# Side-chain replacements in a nanobody against a glycosyl transferase

A phenylalanine on a strand of the target sits at the centre of this site, where all three complementarity-determining regions (CDRs) of a nanobody meet. The target is a glycosyl transferase family 1 domain-containing protein from Thermodesulfobacteriota. All structures and outcomes here come from computation, not measurement.

Target sequence: MLVGALGNIRPAKGYDSLLKAARIVVDNYPNTYFAVAGEGKGEIFEKLVDLKQELGLNNNFFFIGHHSNPAKFLNNLDIFVLSSLSEGFSISTIEAMASSLPIVATKCGGPEEIISDDIDGVLAGAGNPRDIADAIMMLLASAELRGQIAKNASLTANAKFSNQAMIGNYSTLYTSFEDRFRRWRWS

Starting nanobody: QVKLEESGGGLVQAGGSLRLSCAASGSISDIYVMGWFRQAPGKEREFVADIYLVLNIIYYADSVKGRFTIYRDNYKNTVYLQMNSLKPEDTAVYYCNARDNATEKHYWGQGTQVTVSS

Predicted complex (target, then binder):
């Protein structure tokens, strides 16, 4: 199972909380992998790399850097996570919903205005690694719940953002969802 | 440390094909992505393709998408770049690259010349 986050590495993205949550998740689900797609540099990034090693996550957690095709990254995920401490209008959350992904997002200013908790995503406390981990593990434990949340997320994105270019290709979104749903039933 | 050995470069006519190989050796247990960059004379080194070995994700530069294919063989430490429909603008030195997940350190091969004649 692949859990992913999208966005450049900054303190407000809360990737330290995500790393700590990943340690809890991997303790209970050792075949879970995490990827962060976004540019990282300098002292902030170096501290996160050090924390990843300190937590023993070098086999399960990957900072993959920036790539120009976020849709390609999202289509490889099983679960999307937003771990931000502070977020305005979250484009990456909407992109993930439009990709029919089950979502975990922190209550950090933006996501709670988009997501109806336990319906089209799972809301978690910002800066709370245990709460983030529990939300991820709830989705890992139930293919049915992942399927329901992913479908509802796509409907929400369509209803609110149907005029945006990222949402205009619904045939691609349905194909990606069906492929992920088959993988979940086989694992 | 990590050693990267490229092979497979050469001279080819436009429209032709080449296959590059990159073999990794040494302390490779933390290598999580391998890929290819290229540098034409007078230009900066540019991304071509990579493959994420654990995550199984593949990326291509737009200029090569549909013509180049990156792949690895059966868990050997070798990554290939199949280059089809080659154009004169593909002429460059091609470098293998690998990243270490524990340190985020990059390793580079020595490069292999690809020359595409019109």
């Amino acid at each position: 199972m692949l859990v992913g986050a999208l966005g450049n590495i900054r303190p407000a993205k809360g990737y330290d909380s995500l790393l700590k949550a990943a340690r809890i998740v991997v303790d209970n689900y050792p075949n879970t992998y995490f990827a962060v797609a976004g540019e990282g540099k300098g002292e902030i990034f170096e501290k996160l790399v050090d924390l990843k090693q300190e937590l023993g996550l070098n086999n399960n957690f990957f900072f993959i850097g920036h790539h120009s095709n976020p849709a390609k990254f999202l289509n490889n995920l099983d679960i999307f996570v937003l771990s931000s401490l502070s977020e305005g209008f979250s484009i990456s959350t909407i992109e993930a919903m439009a990709s029919s992904l089950p979502i975990v997002a922190t209550k950090c200013g933006g996501p709670e205005e988009i997501i109806s908790d336990d319906i089209d995503g799972v809301l978690a406390g910002a800066g709370n690694p245990r709460d983030i981990a529990d939300a991820i593990m709830m989705l890992l434990a139930s293919a049915e719940l992942r399927g329901q949340i992913a479908k509802n997320a796509s409907l929400t994105a369509n209803a609110k953002f149907s005029n945006q270019a990222m949402i205009g290709n619904y045939s691609t979104l349905y194909t990606s969802f069906e492929d992920r749903f088959r993988r979940w039933r086989w694992s | 440390q990590v050693k990267l050995e490229e092979s497979g470069g050469g001279l080819v006519q436009a429209g032709g094909s080449l296959r590059l190989s990159c073999a990794a050796s040494g302390s490779i247990s933390d290598i999580y992505v391998m890929g290819w960059f290229r540098q034409a004379p007078g230009k900066e080194r540019e991304f071509v393709a990579d493959i994420y070995l654990v995550l199984n994700i593949i990326y291509y530069a737009d200029s090569v998408k549909g013509r180049f294919t990156i792949y690895r063989d059966n868990y050997k430490n070798t990554v290939y770049l199949q280059m089809n429909s080659l154009k004169p603008e593909d002429t460059a030195v091609y470098y293998c690259n690998a990243r270490d997940n524990a340190t985020e350190k990059h390793y580079w091969g020595q490069g292999t010349q690809v020359t595409v004649s019109s």

Numbering is sequential along each chain and follows no antibody scheme. Each trial modifies the running best, initially the starting nanobody, and only improvements are carried forward.

## Y52F

Binder Tyr52, in CDR2, rests against target Ile64 and His67, hydrogen bonding to His67 and the Ile64 backbone. In the Y52F variant, the predicted interaction is about the same, and tyrosine stays. Phenylalanine retains both packing contacts, suggesting that the ring matters more than the hydroxyl.

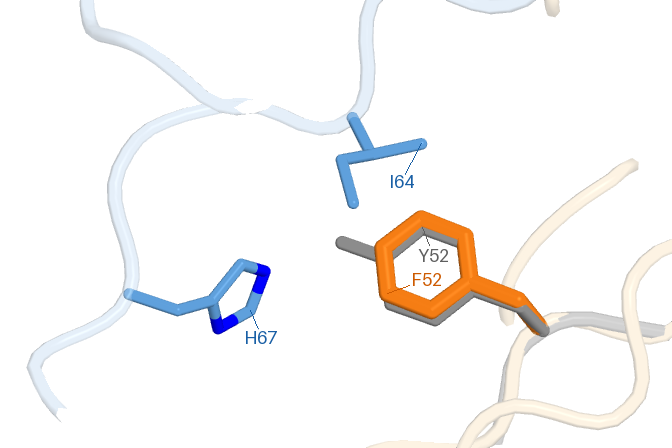
Y52F beside target Ile64 and His67, with the old side chain gray, the new one orange and target residues blue. The close-ups each come from a single predicted structure, whose polar contacts are dashed; the description keeps to bonds found in a majority of the models.

## A102N

Binder Ala102, in CDR3, grazes target Val49, Gln53 and Asn58. The result for A102N is poorer predicted binding. No reliable pose emerges, perhaps because the larger side chain lacks room.

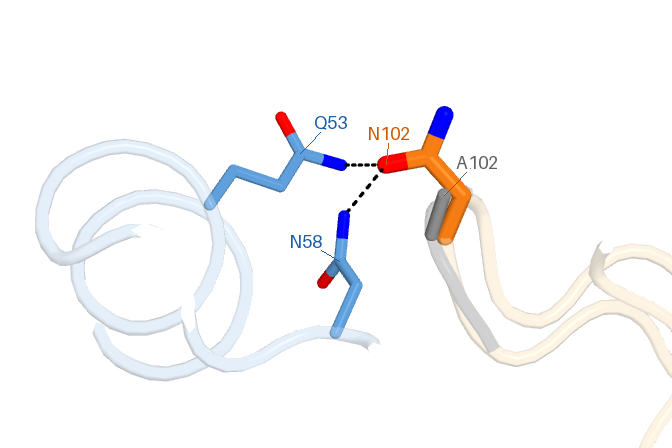
A102N beside target Gln53 and Asn58.

## D50L/E104L

Binder Asp50 (CDR2) brushes target His67, while binder Glu104 (CDR3) lies against the target's helical Phe45 and Val49 and forms a salt bridge with Lys52. D50L/E104L is expected to weaken the complex. Leu50 makes no lasting contact, Leu104 keeps the packing without the salt bridge, and binder Arg99 loses its hydrogen bond to the target Ile64 backbone. Either replacement could be responsible.

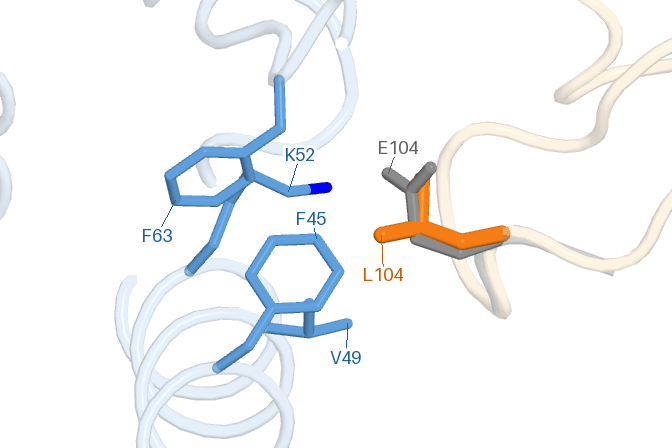
E104L beside target Phe45, Val49 and Lys52.

## Y32F/Y52D

Binder Tyr32, in CDR1, contacts target Phe62 and hydrogen bonds to the Phe63 backbone; Tyr52 engages target Ile64 and His67. In the Y32F/Y52D variant, the modelled interaction is greatly weakened. The nanobody cannot be placed with confidence. A carboxylate beside hydrophobic Ile64 is plausibly costly, although the two replacements are not separated here.

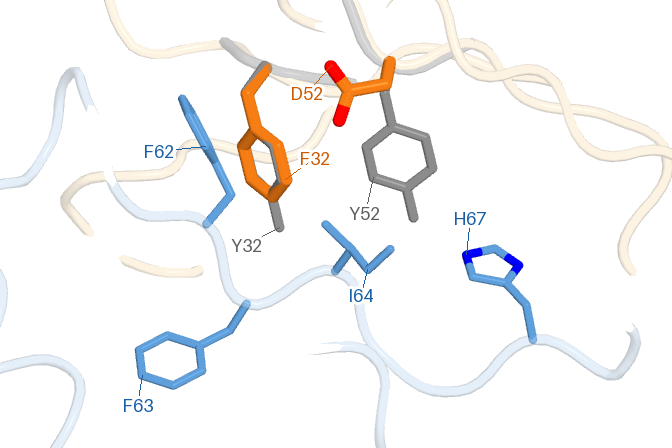
Y32F/Y52D laid onto the earlier pose, beside target Phe62, Phe63, Ile64 and His67.

## I57T/N101L

Binder Ile57 (CDR2) touches target Asn76. Binder Asn101 (CDR3) sits against target Phe62 and hydrogen bonds to Lys52 and the backbones of Asn58 and Phe61. The result for I57T/N101L is far poorer predicted binding, with no dependable pose. Leucine cannot make side-chain hydrogen bonds, a likely cost, though Thr57 may contribute.

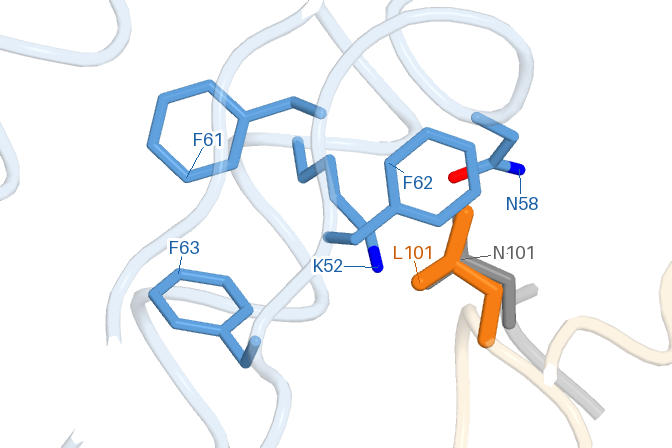
N101L laid onto the earlier pose, beside target Lys52, Asn58, Phe61 and Phe62.

## N101E

Binder Asn101 now changes alone, amid its hydrogen bonds to target Lys52, Asn58 and Phe61. N101E is expected to weaken the complex severely, and the pose becomes uncertain. Glutamate could in principle pair with lysine, but it is longer and lacks the amide donor that the target backbone probably requires.

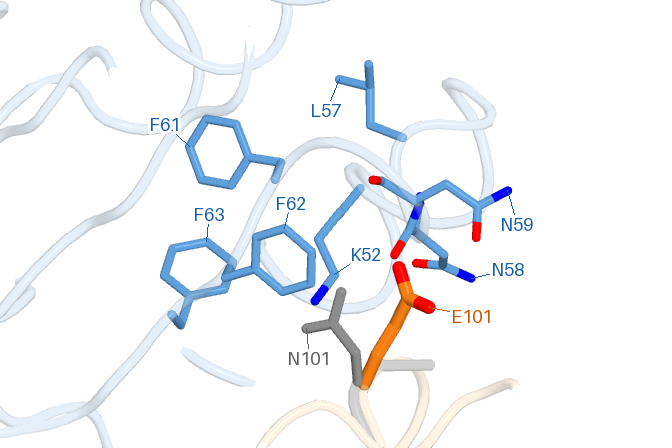
N101E laid onto the earlier pose, beside target Lys52, Asn58 and Phe61.

## Y59R/E104Q

Binder Tyr59, in CDR2, leans on target His67 and Lys72, while Glu104 meets target Phe45, Val49 and Lys52. In the Y59R/E104Q variant, the predicted interaction is weakened. No trustworthy pose remains. Arginine may be repelled by target Lys72, but the pairing leaves the cause open.

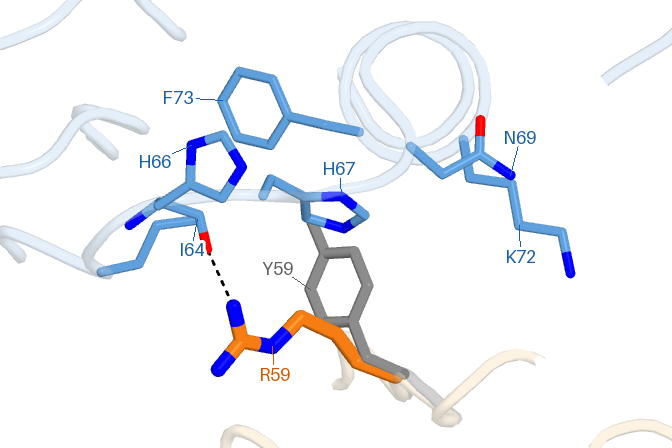
Y59R beside target His67 and Lys72.

## Y32T

Threonine replaces binder Tyr32, which touches target Phe62 and bonds to the Phe63 backbone. The result is much poorer predicted binding. No convincing pose is found, and a short, branched side chain probably cannot cover Phe62 as a ring does.

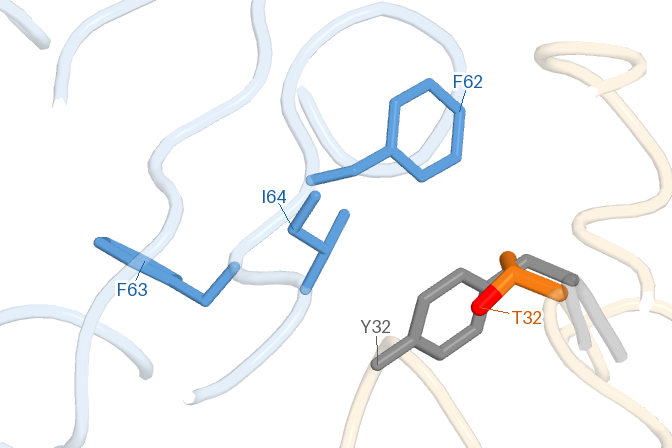
Y32T beside target Phe62, Phe63 and Ile64.

## D30F

Binder Asp30, in CDR1, scarcely reaches target Asn59. D30F is expected to strengthen the complex and becomes the running best. Phe30 settles against Asn58 in the same target loop. The ring probably adds buried surface where aspartate offers little.

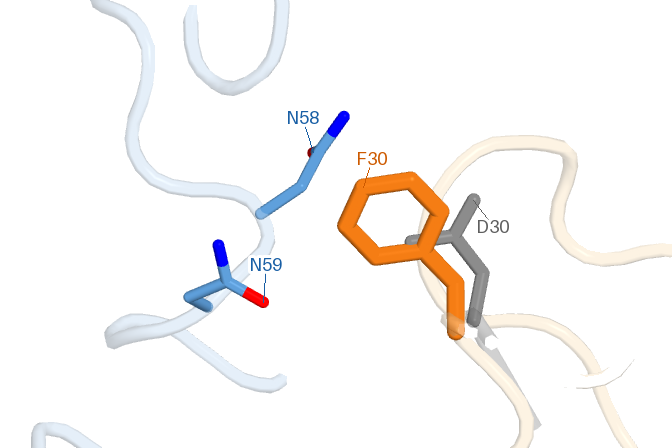
D30F beside target Asn58 and Asn59.

## Y52Q

Glutamine replaces binder Tyr52, the partner of target Ile64 and His67. In this variant, the computed interaction is greatly weakened. Gln52 only skims target Phe62, and the pose shifts. Binder Tyr32 trades its bond to target Phe63 for one to Asn59, while binder Leu55 and Arg99 gain packing against target Tyr33 and Ile64, respectively. The ring at 52 appears to help position the nanobody.

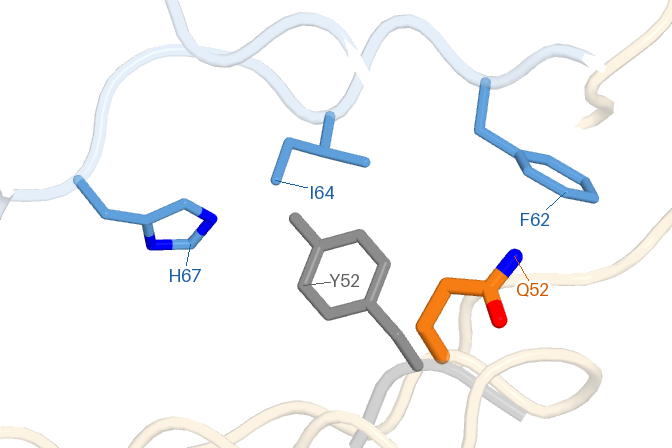
Y52Q beside target Phe62, Ile64 and His67.

## L55Q

Binder Leu55, in CDR2, presses against target Phe62. The result for L55Q is far poorer predicted binding, without a reliable pose. Burying a polar amide against this nonpolar surface probably sacrifices hydrogen bonds to water for little return.

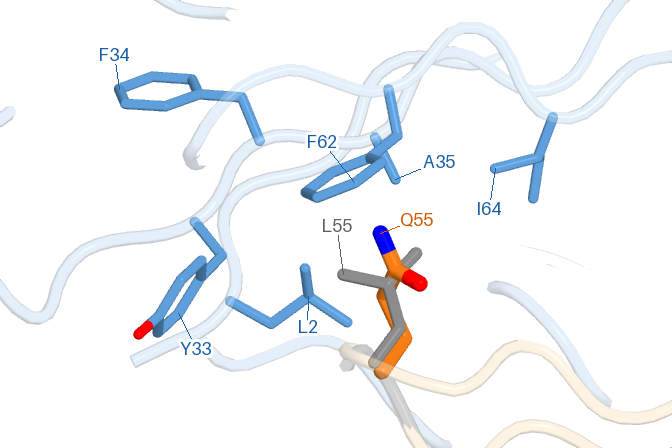
L55Q beside target Leu2, Tyr33 and Phe62.

## N101Q

This replacement lengthens binder Asn101 by one methylene, keeping the amide found beside target Lys52, Asn58 and Phe61. N101Q is expected to weaken the complex sharply. Placement becomes uncertain, which suggests that the hydrogen bonds depend on the reach of asparagine as well as its chemistry.

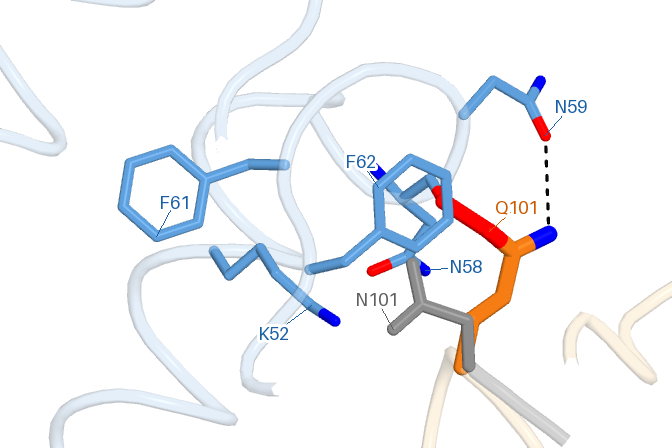
N101Q beside target Lys52, Asn58 and Phe61.

## Y32F

Binder Tyr32, lying against target Phe62 and bonded to the Phe63 backbone, loses its hydroxyl. In the Y32F variant, the predicted interaction is strengthened, and Phe32 joins Phe30 in the running best. The Phe62 contact persists without the hydrogen bond, which perhaps does not repay the cost of burying a hydroxyl. In hindsight, Y52D is the likelier liability in Y32F/Y52D.

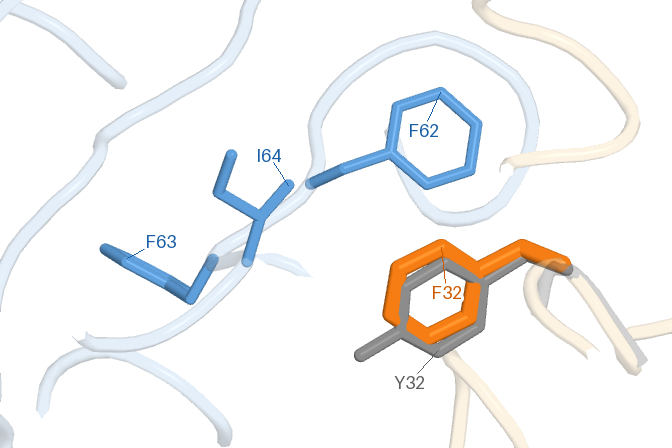
Y32F beside target Phe62, Phe63 and Ile64.

## F30D/E104N

Binder Phe30, against target Asn58, reverts to aspartate, and Glu104, against target Phe45, Val49 and Lys52, becomes asparagine. The result is much poorer predicted binding. Asp30 has no stable contact, and Asn104 keeps only Phe45. Undoing D30F probably explains some of the loss, and the shorter reach at 104 may add to it.

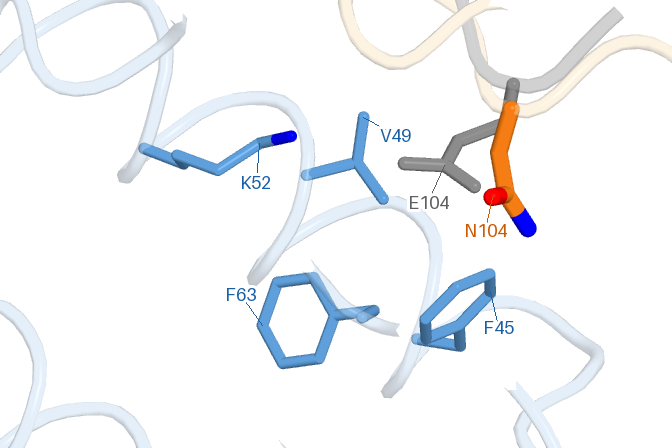
E104N beside target Phe45, Val49 and Lys52.

## Y59I

Isoleucine replaces binder Tyr59, which spans target His67 and Lys72. Y59I is expected to weaken the complex greatly. Ile59 touches only His67, and binder Tyr52 loses both its packing and its hydrogen bond with that histidine. Tyr59 may therefore support its neighbour's contacts as well as making its own.

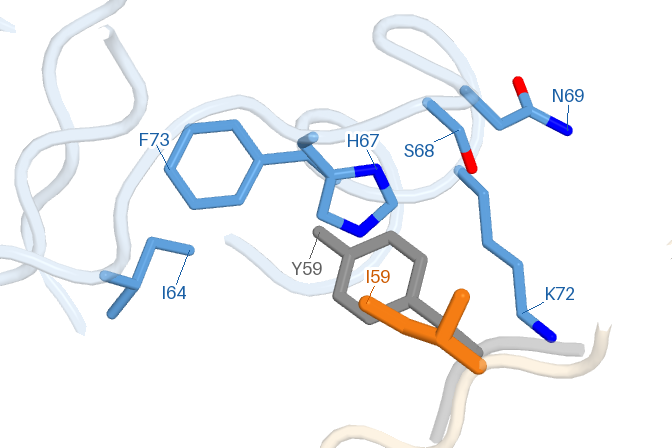
Y59I beside target His67 and Lys72.

## Y52F/E104Q

Binder Tyr52 contacts and hydrogen bonds to target Ile64 and His67; Glu104 covers target Phe45 and Val49 and pairs with Lys52. In the Y52F/E104Q variant, the modelled interaction is strengthened, and both replacements enter the running best. Both retain their packing while shedding the polar links, and binder Phe32 gains contact with target Ile64. A lower desolvation cost may explain the gain. Y52F alone is neutral in the starting design, but the background now differs, so neither replacement can take sole credit.

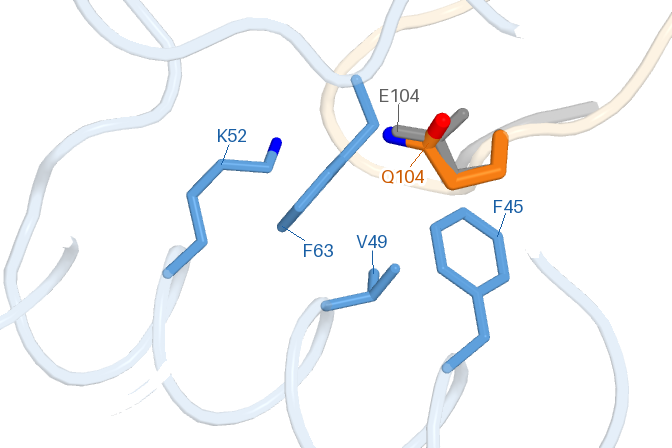
E104Q beside target Phe45, Val49 and Lys52.

## F52D

Aspartate replaces binder Phe52, which rests on target Ile64 and His67. The result is far poorer predicted binding. Asp52 hardly reaches Ile64, and new contacts from binder Leu55 to target Leu2 and Tyr33 do not compensate. As with glutamine, loss of the ring is the likely cause.

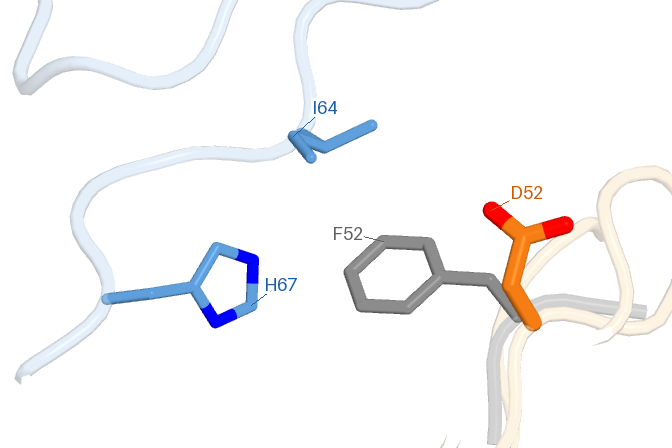
F52D beside target Ile64 and His67.

## Y59K

Lysine replaces binder Tyr59 at its contact with target His67 and Lys72. Y59K is expected to weaken the complex severely, and no credible pose results. Charge repulsion may contribute, but the loss with neutral isoleucine points to the missing ring as the shared problem.

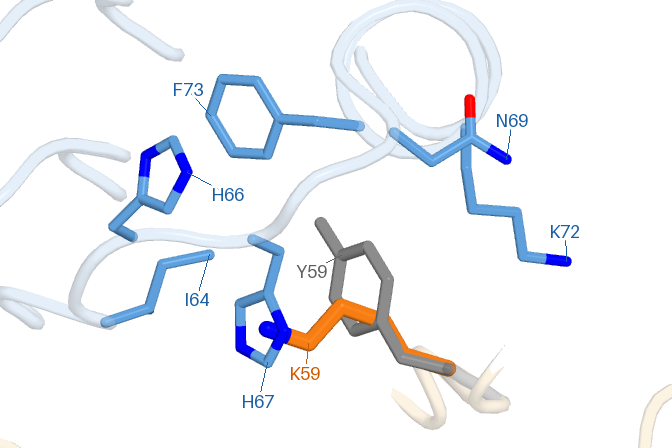
Y59K laid onto the earlier pose, beside target His67 and Lys72.

## D30F/Y32F/Y52F/E104Q

The best design overall carries these four replacements. Its interface is confidently modelled, and its predicted binding is far better than that of the starting nanobody.

Final nanobody: QVKLEESGGGLVQAGGSLRLSCAASGSISFIFVMGWFRQAPGKEREFVADIFLVLNIIYYADSVKGRFTIYRDNYKNTVYLQMNSLKPEDTAVYYCNARDNATQKHYWGQGTQVTVSS

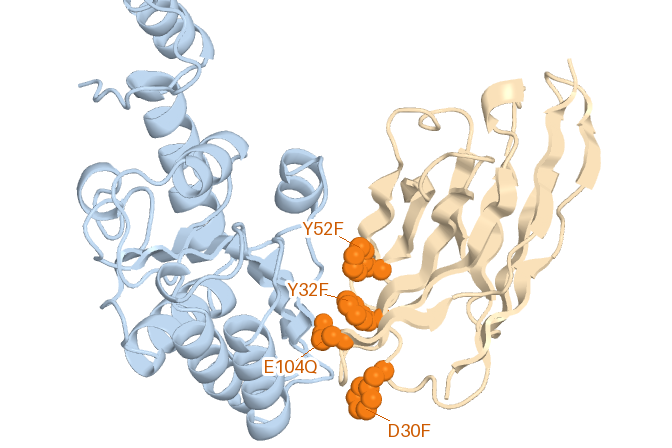
The final complex, with the target pale blue, the binder pale orange and side chains that differ from the start as orange spheres.

The predictions favor a largely nonpolar cover over target Phe62, Ile64 and His67, supplied by binder Phe32, Phe52 and Leu55, with Tyr59 extending to target Lys72 and Phe30 to target Asn58. Binder Asn101 appears to provide a precise polar anchor. At binder position 104, glutamine reaches target Phe45 and Val49, and the salt bridge seems dispensable, at least alongside Phe52. Binder Val54, Ile57 and Arg99 also make contacts, but no trial isolates their requirements.

On the binder, the predictions disfavor replacing the rings at 32 and 52 with smaller polar or charged side chains, placing a basic or branched aliphatic residue at 59, making 55 polar, lengthening 101 or exchanging Ala102 for the bulkier asparagine.